Student: The target is a STAS domain-containing protein from Candidatus Cloacimonadota: MNIELSLDGKVAKMKIDGILNSKNAYLLQEKLTEVLNSDATLLELDLLDCRNISSTGIGKILLFYKDFITKGGEIEVVRSSNSVYELFSMLKLNQLFTVNLG

The starting nanobody, numbered sequentially along its chain, is: QVQLQESGGGLVQAGGSLRLSCAASGRTDIVKFMGWFRKAPGKEREFVAAIRWIYDVAYYADSVKGRFAFSRDNAKNTVYLQMNSLKPEDTAVYYCVAITSVSLRDLTRGQYAYWGQGTQVTVSS

Co-folded model of the target and the binder:
């Protein structure tokens, strides 16, 4: 599992490659904390090469989302794998932020 | 599918206060934000304030921050905009809006929106 983060003023771009599970979810939390402490107000998540996300990983995203929106932030999943798109739809995360397929 | 009824506009002296209200009916289950835009003569319609329905997080245009405050009642289908320290440049028709997109960009651009009929706010110097 690899996470790339780029901070460009008000936009953070994050790419997650591989499987996000309970053992590596702390890496996601560290990167999300970096975004929260930055000037970014938009997080663009690229999940195209993310094959699966555990409930621990989902929990980290939701805790971040709650804090990020209070500073005027928003999340956009700019593209996702079929499995992640279906998971986010089933969990109704697409009712909280934009989730794009492919 | 979403109907909006505004009230609370009027004439007030500079430095005064008004409270706008907006009641939503119909398919309120699809609403993600409720808020206000305003249109002054000779200007484009502009975003004023909104509340995200989940977690009740409010957003304000820079020109109104600290002066305007958003709230909603227990019914969850009615929102209020308390407008304090009013200035002549706040004079406009204020439109209640219900946004069905989750995107903050769509909110501030008034996209995927249902609009009220508008209520006049006039601030005299």

Tutor: All structures and binding effects here are computed by a model, not measured.

Student: What happens with I54T, Y59H and R105D?

Tutor: In the binder's CDR2, I54 packs against the target's L96, while Y59 hydrogen-bonds to the backbone of its I69 and rests on G72. R105, in CDR3, grazes the target's L42 and E74. Computed binding goes down sharply, and the model cannot place this mutant reliably. Lost nonpolar contact or an acid near E74 could be responsible. The starting design remains the incumbent, our best so far.

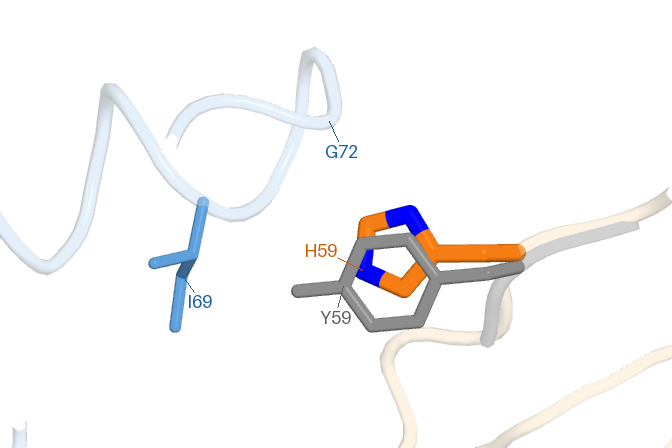
Y59H overlaid on the incumbent's pose near target I69 and G72, with the old side chain gray, the new one orange and target residues blue. Here and below, any dashes link polar atoms that lie close in one sampled model; only those that persist from model to model count as bonds in the text.

Student: How about Y55D with S103T?

Tutor: Y55, in CDR2, lies against the target's helical residues Y65, K66 and I69. S103, in CDR3, only brushes the target's E74 and T98. Predicted affinity decreases greatly, with no dependable pose. A small, charged aspartate probably cannot cover the helix as a ring does, though S103T may contribute.

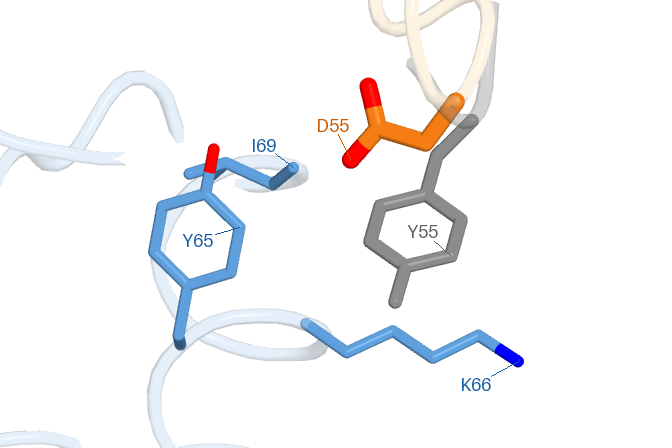
Y55D overlaid on the incumbent's pose, beside target Y65, K66 and I69.

Student: And K32R with I54E?

Tutor: K32, in CDR1, hydrogen-bonds to the target's Q95, and I54 touches the neighboring L96. Computed binding falls steeply, and the docking becomes uncertain. Arginine preserves the positive charge, so the likelier problem is glutamate against a greasy leucine, but neither mutation is tested alone.

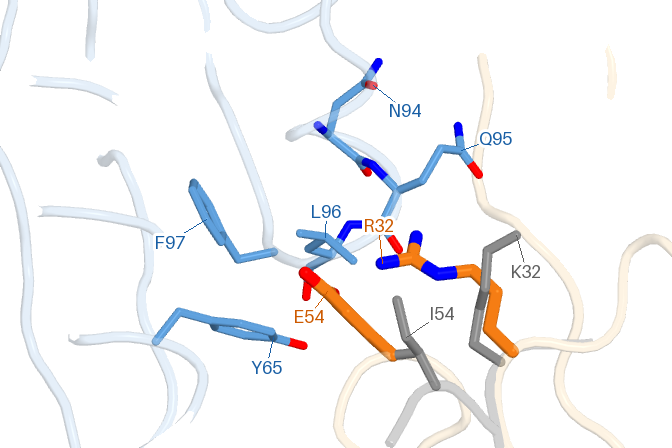
I54E and K32R overlaid on the incumbent's pose, near target Q95 and L96.

Student: What do R52K, Y55L and Y59E do?

Tutor: R52, in CDR2, hydrogen-bonds to the target's Y65 and leans on I69, which both binder tyrosines also contact. There is a large decrease in predicted affinity, and no credible complex emerges. Disturbing so much of the grip around I69 at once may explain it.

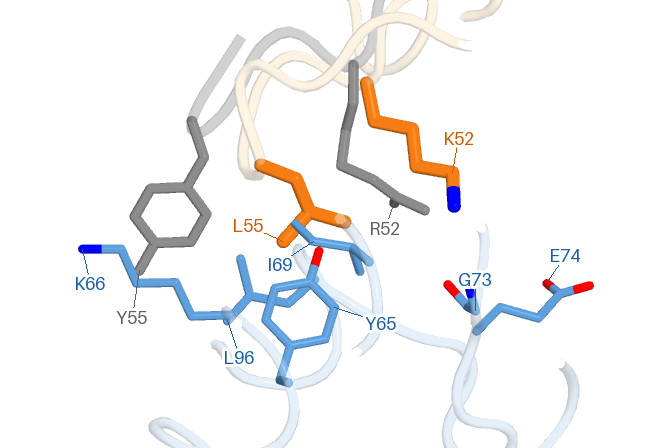
R52K and Y55L overlaid on the incumbent's pose, by target Y65, K66 and I69.

Student: Suppose R52K comes with V57T and Y59I?

Tutor: V57 sits against the target's I69 and T70, alongside the hydrogen bonds from R52 and Y59. Computed binding goes far down, leaving the pose unresolved. Lysine is shorter than arginine, threonine is more polar than valine, and isoleucine has no hydroxyl. Any of these could loosen the hold on the helix.

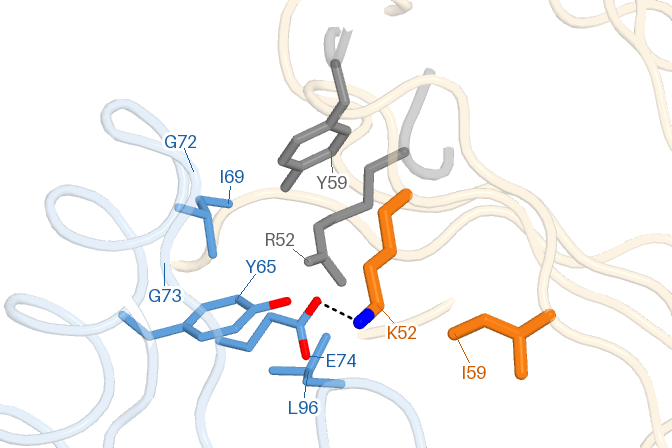
R52K and Y59I near target Y65, I69 and G72.

Student: What about Y59D, S103N and L104G?

Tutor: Y59 reaches the target's I69 and G72, and S103 skims E74 and T98. L104, in CDR3, packs on the target's strand residue E74 and hydrogen-bonds to it through the backbone. Predicted affinity decreases heavily, without a trustworthy pose. Glycine may make the loop too flexible, while aspartate lacks tyrosine's reach.

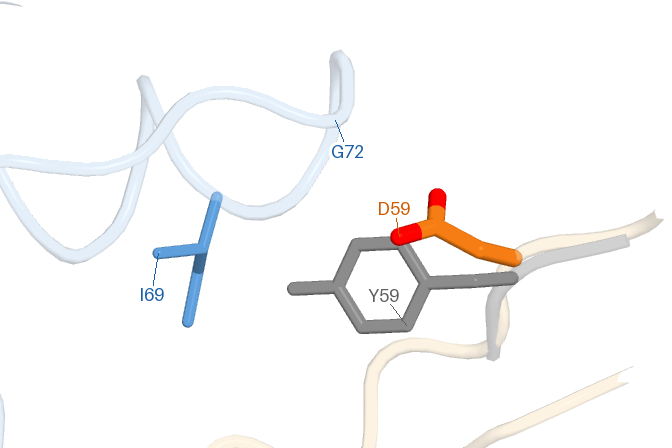
Y59D overlaid on the incumbent's pose, next to target I69 and G72.

Student: How do W53L and D56S fare?

Tutor: Both positions are in CDR2, and neither touches the target consistently. Computed binding goes up, so this mutant becomes the incumbent. The new residues make no lasting contact either, and R52's bond to the target's Y65 and I54's packing on L96 drop out. The contacts do not explain the gain, which might come from a change in loop shape.

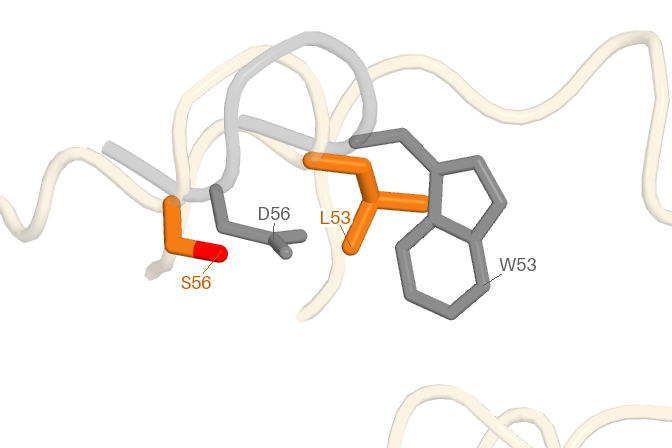
W53L and D56S, with no target residue close enough to draw.

Student: What follows from adding K32Q, Y55I and L104I?

Tutor: K32 bonds to the target's Q95, Y55 covers its helix, and L104 holds E74. Predicted affinity decreases markedly, and the binder finds no convincing position. Losing a charge or a ring could matter, as could isoleucine's branching close to the backbone.

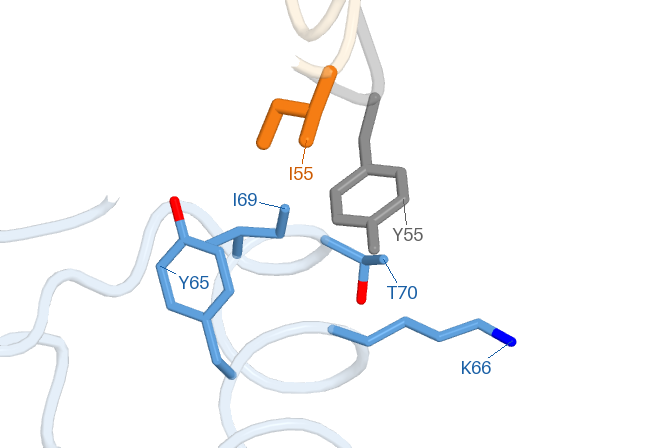
Y55I beside target Y65, K66, I69 and T70.

Student: And V31T, I99T and Y112F?

Tutor: V31 in CDR1 and I99 and Y112 in CDR3 have no regular contact with the target. Predicted affinity increases, and these mutations join W53L and D56S in the new incumbent. The replacements also stay off the target. Elsewhere, K32 gains packing on the target's Q95, R52 regains its bond to Y65, and Y59's bond to the I69 backbone is firmed up, although Y55 leaves I69. The loops may be better positioned, but no single mutation can take the credit.

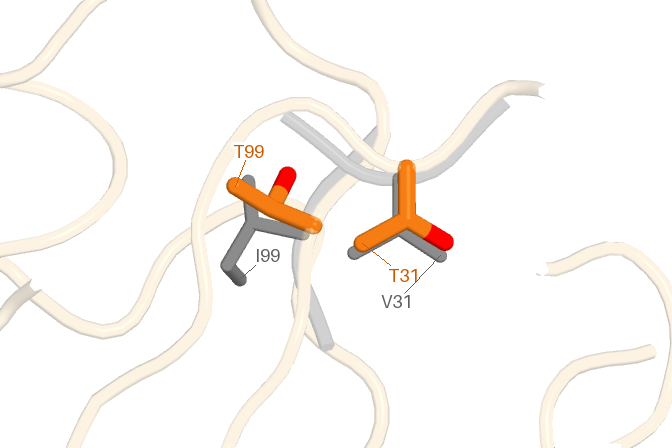
V31T and I99T, with no target residue near enough to show.

Student: What do R52M, I54M and V102F do to that design?

Tutor: R52 holds the target's Y65 and I69, I54 again meets L96, and V102 in CDR3 nestles against Q95, L96 and F97. Computed binding goes down a long way, with no reliable pose. Methionine cannot reproduce arginine's hydrogen bonding, and phenylalanine may be too large for valine's place.

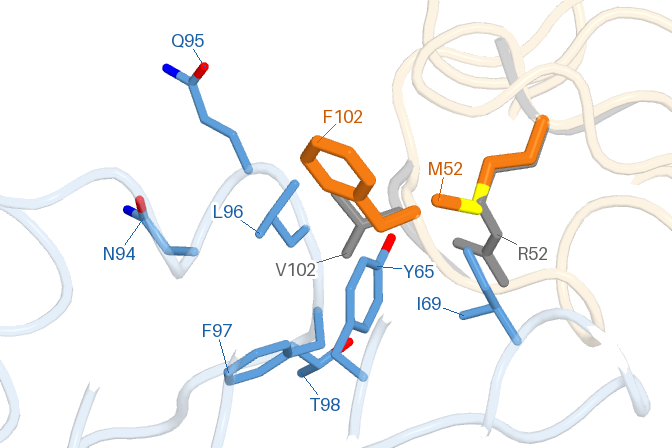
V102F and R52M overlaid on the incumbent's pose, near target Y65, I69, L96 and F97.

Student: How about K32S, V57K and V102W?

Tutor: K32 rests on the target's Q95, V57 on I69, and V102 on the stretch from Q95 to F97. The decrease in predicted affinity is large, and the complex is poorly defined. Tryptophan may crowd the site, lysine brings charge to a nonpolar contact, and serine may fall short of Q95.

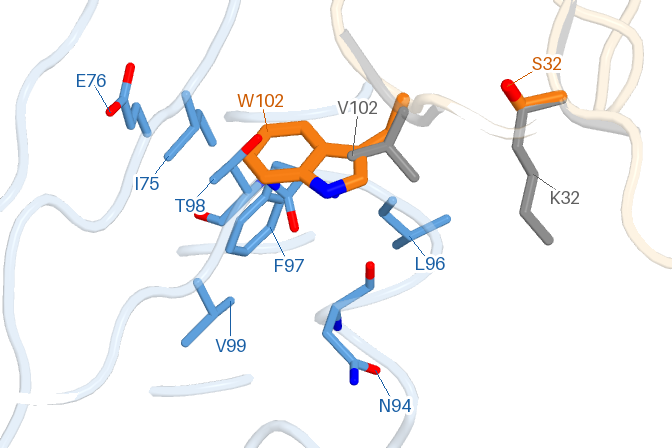
V102W and K32S overlaid on the incumbent's pose, by target N94, L96 and F97.

Student: What if R52K is paired with R105P?

Tutor: R52 bonds to the target's Y65. In this incumbent, R105 packs on the target's L42 and E74, makes a backbone hydrogen bond to E74, and forms salt bridges with E74 and E76. Computed binding drops drastically, and no firm pose results. Proline has neither a positive charge nor a backbone NH, so it probably suits this acidic strand poorly. R52K may add to the loss.

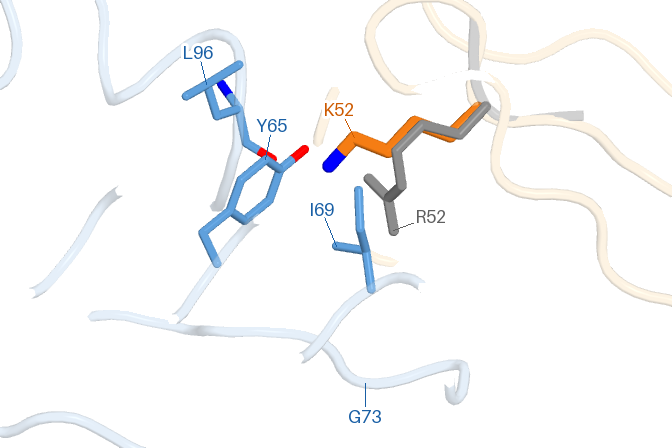
R52K overlaid on the incumbent's pose, near target Y65 and I69.

Student: And K32R with L104Q?

Tutor: K32 packs against the target's Q95, and L104 against E74, with its backbone bond. Predicted affinity decreases substantially, although the model still places the binder. R32 touches Q95 and hydrogen-bonds to its backbone. Q104 keeps the backbone bond to E74 and now touches G72 and bonds to its backbone. However, neither Q104 nor R105 packs on E74 any longer, which suggests that extra hydrogen bonds do not make up for a snug fit there.

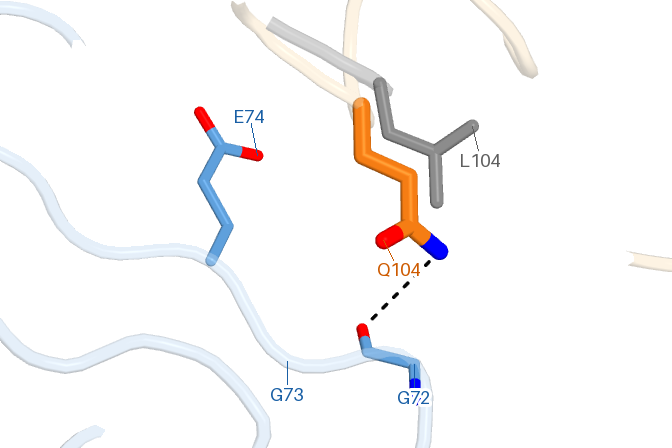
L104Q beside target G72, G73 and E74.

Student: What comes of R52D and L104E?

Tutor: R52 engages the target's Y65 and I69, and L104 its E74. Down goes computed binding, by a wide margin, and the placement is doubtful. Aspartate is probably too short to stand in for arginine, and glutamate may be repelled by E74.

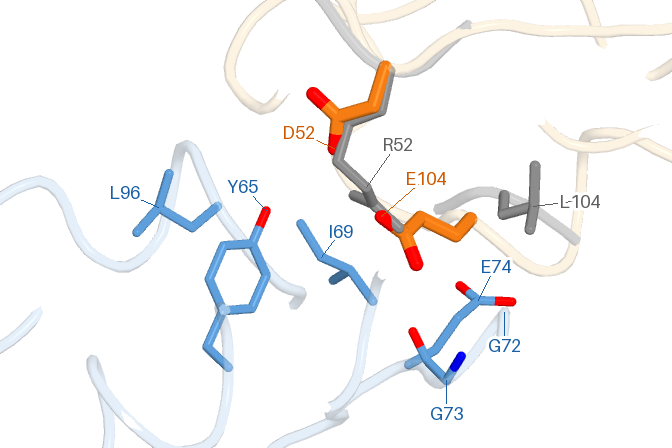
L104E and R52D overlaid on the incumbent's pose, near target Y65, I69 and E74.

Student: How do V57I, Y59H and R105E turn out?

Tutor: V57 and Y59 both contact the target's I69, while R105 pairs with its E74 and E76. Predicted affinity decreases severely, with no believable pose. Charge reversal beside those acids is a plausible cause, but Y59H accompanies both acidic replacements of R105, so their effects cannot be separated.

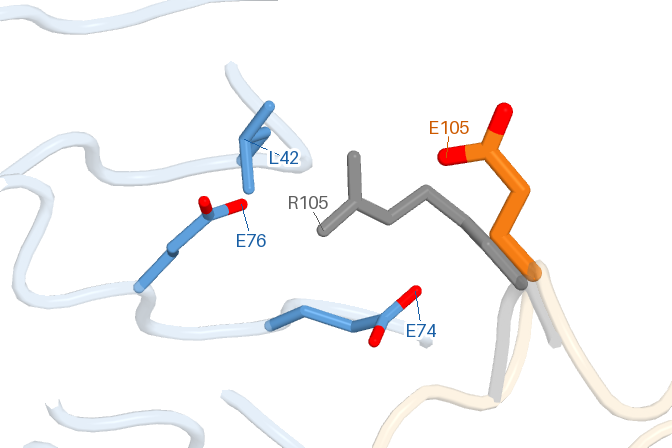
R105E overlaid on the incumbent's pose, by target L42, E74 and E76.

Student: What about I54L, Y55R and S103H?

Tutor: I54 touches the target's L96, Y55 lies on Y65 and K66, and S103 now hydrogen-bonds to E74. Computed binding goes down dramatically, and the model settles on no clear arrangement. Arginine gives up the ring and brings like charge near K66, while histidine may not fit where serine does.

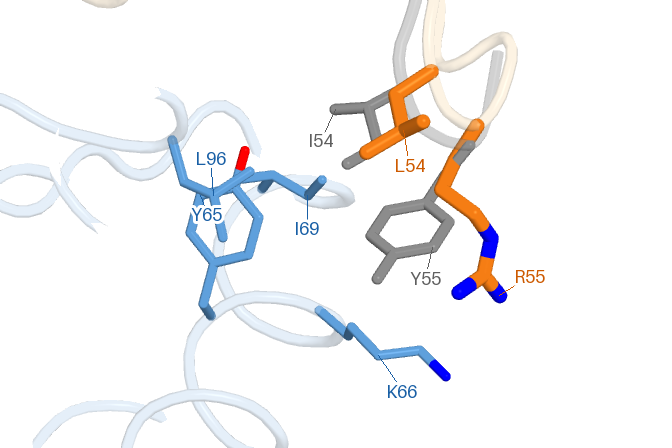
Y55R and I54L overlaid on the incumbent's pose, near target Y65, K66 and L96.

Student: And T31I, Y55G and G110E?

Tutor: T31 in CDR1 and G110 in CDR3 make no persistent target contact, whereas Y55 packs on the target's Y65 and K66. Predicted affinity shows a steep decrease, and the pose is unreliable. Removing the ring is the most direct explanation, though the other mutations could reshape the loops.

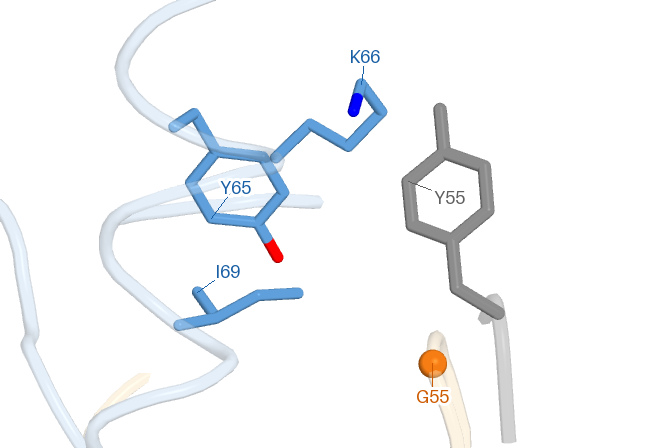
Y55G next to target Y65, K66 and I69.

Student: What happens with R52I and Y59F?

Tutor: R52 hydrogen-bonds to the target's Y65, and Y59 to the backbone of I69. Computed binding goes down strongly, again without a secure pose. Both replacements can pack, but neither side chain can hydrogen-bond, suggesting that at least one of those polar links matters.

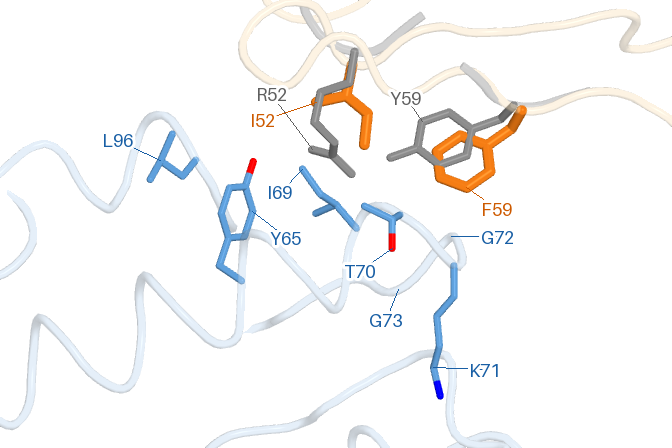
Y59F and R52I overlaid on the incumbent's pose, near target Y65, I69 and G72.

Student: Which design is best overall?

Tutor: The incumbent carrying V31T, W53L, D56S, I99T and Y112F. Its predicted affinity is far above the start's, though its modelled interface is only moderately confident. Its sequence is: QVQLQESGGGLVQAGGSLRLSCAASGRTDITKFMGWFRKAPGKEREFVAAIRLIYSVAYYADSVKGRFAFSRDNAKNTVYLQMNSLKPEDTAVYYCVATTSVSLRDLTRGQFAYWGQGTQVTVSS

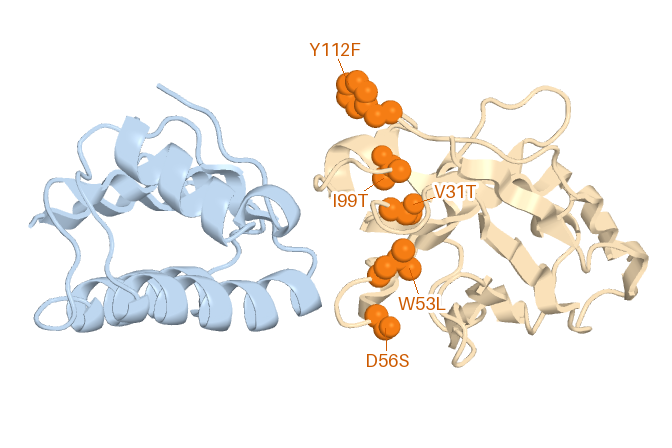
The whole final complex, with the target pale blue, the binder pale orange and side chains that differ from the start as orange spheres.

Student: So what does this target want from a binder?

Tutor: The predictions favor keeping the contacting residues and adjusting the loops around them. Along the target's Y65, K66 and I69, they favor the binder's long hydrogen-bond donor R52, aromatic Y55, compact nonpolar V57 and hydroxyl-bearing Y59. Against the target's Q95, L96 and F97, they favor K32's long side chain and the modestly sized hydrophobic I54 and V102. At the strand bearing E74 and E76, they favor small polar S103, nonpolar L104 and positive R105, with backbone bonds intact.

They disfavor acids at these contacts, large rings at binder position 102, loss of the CDR2 tyrosines, and glycine or proline where CDR3 meets the strand. Because every mutant combines mutations, these preferences for individual positions remain inferences.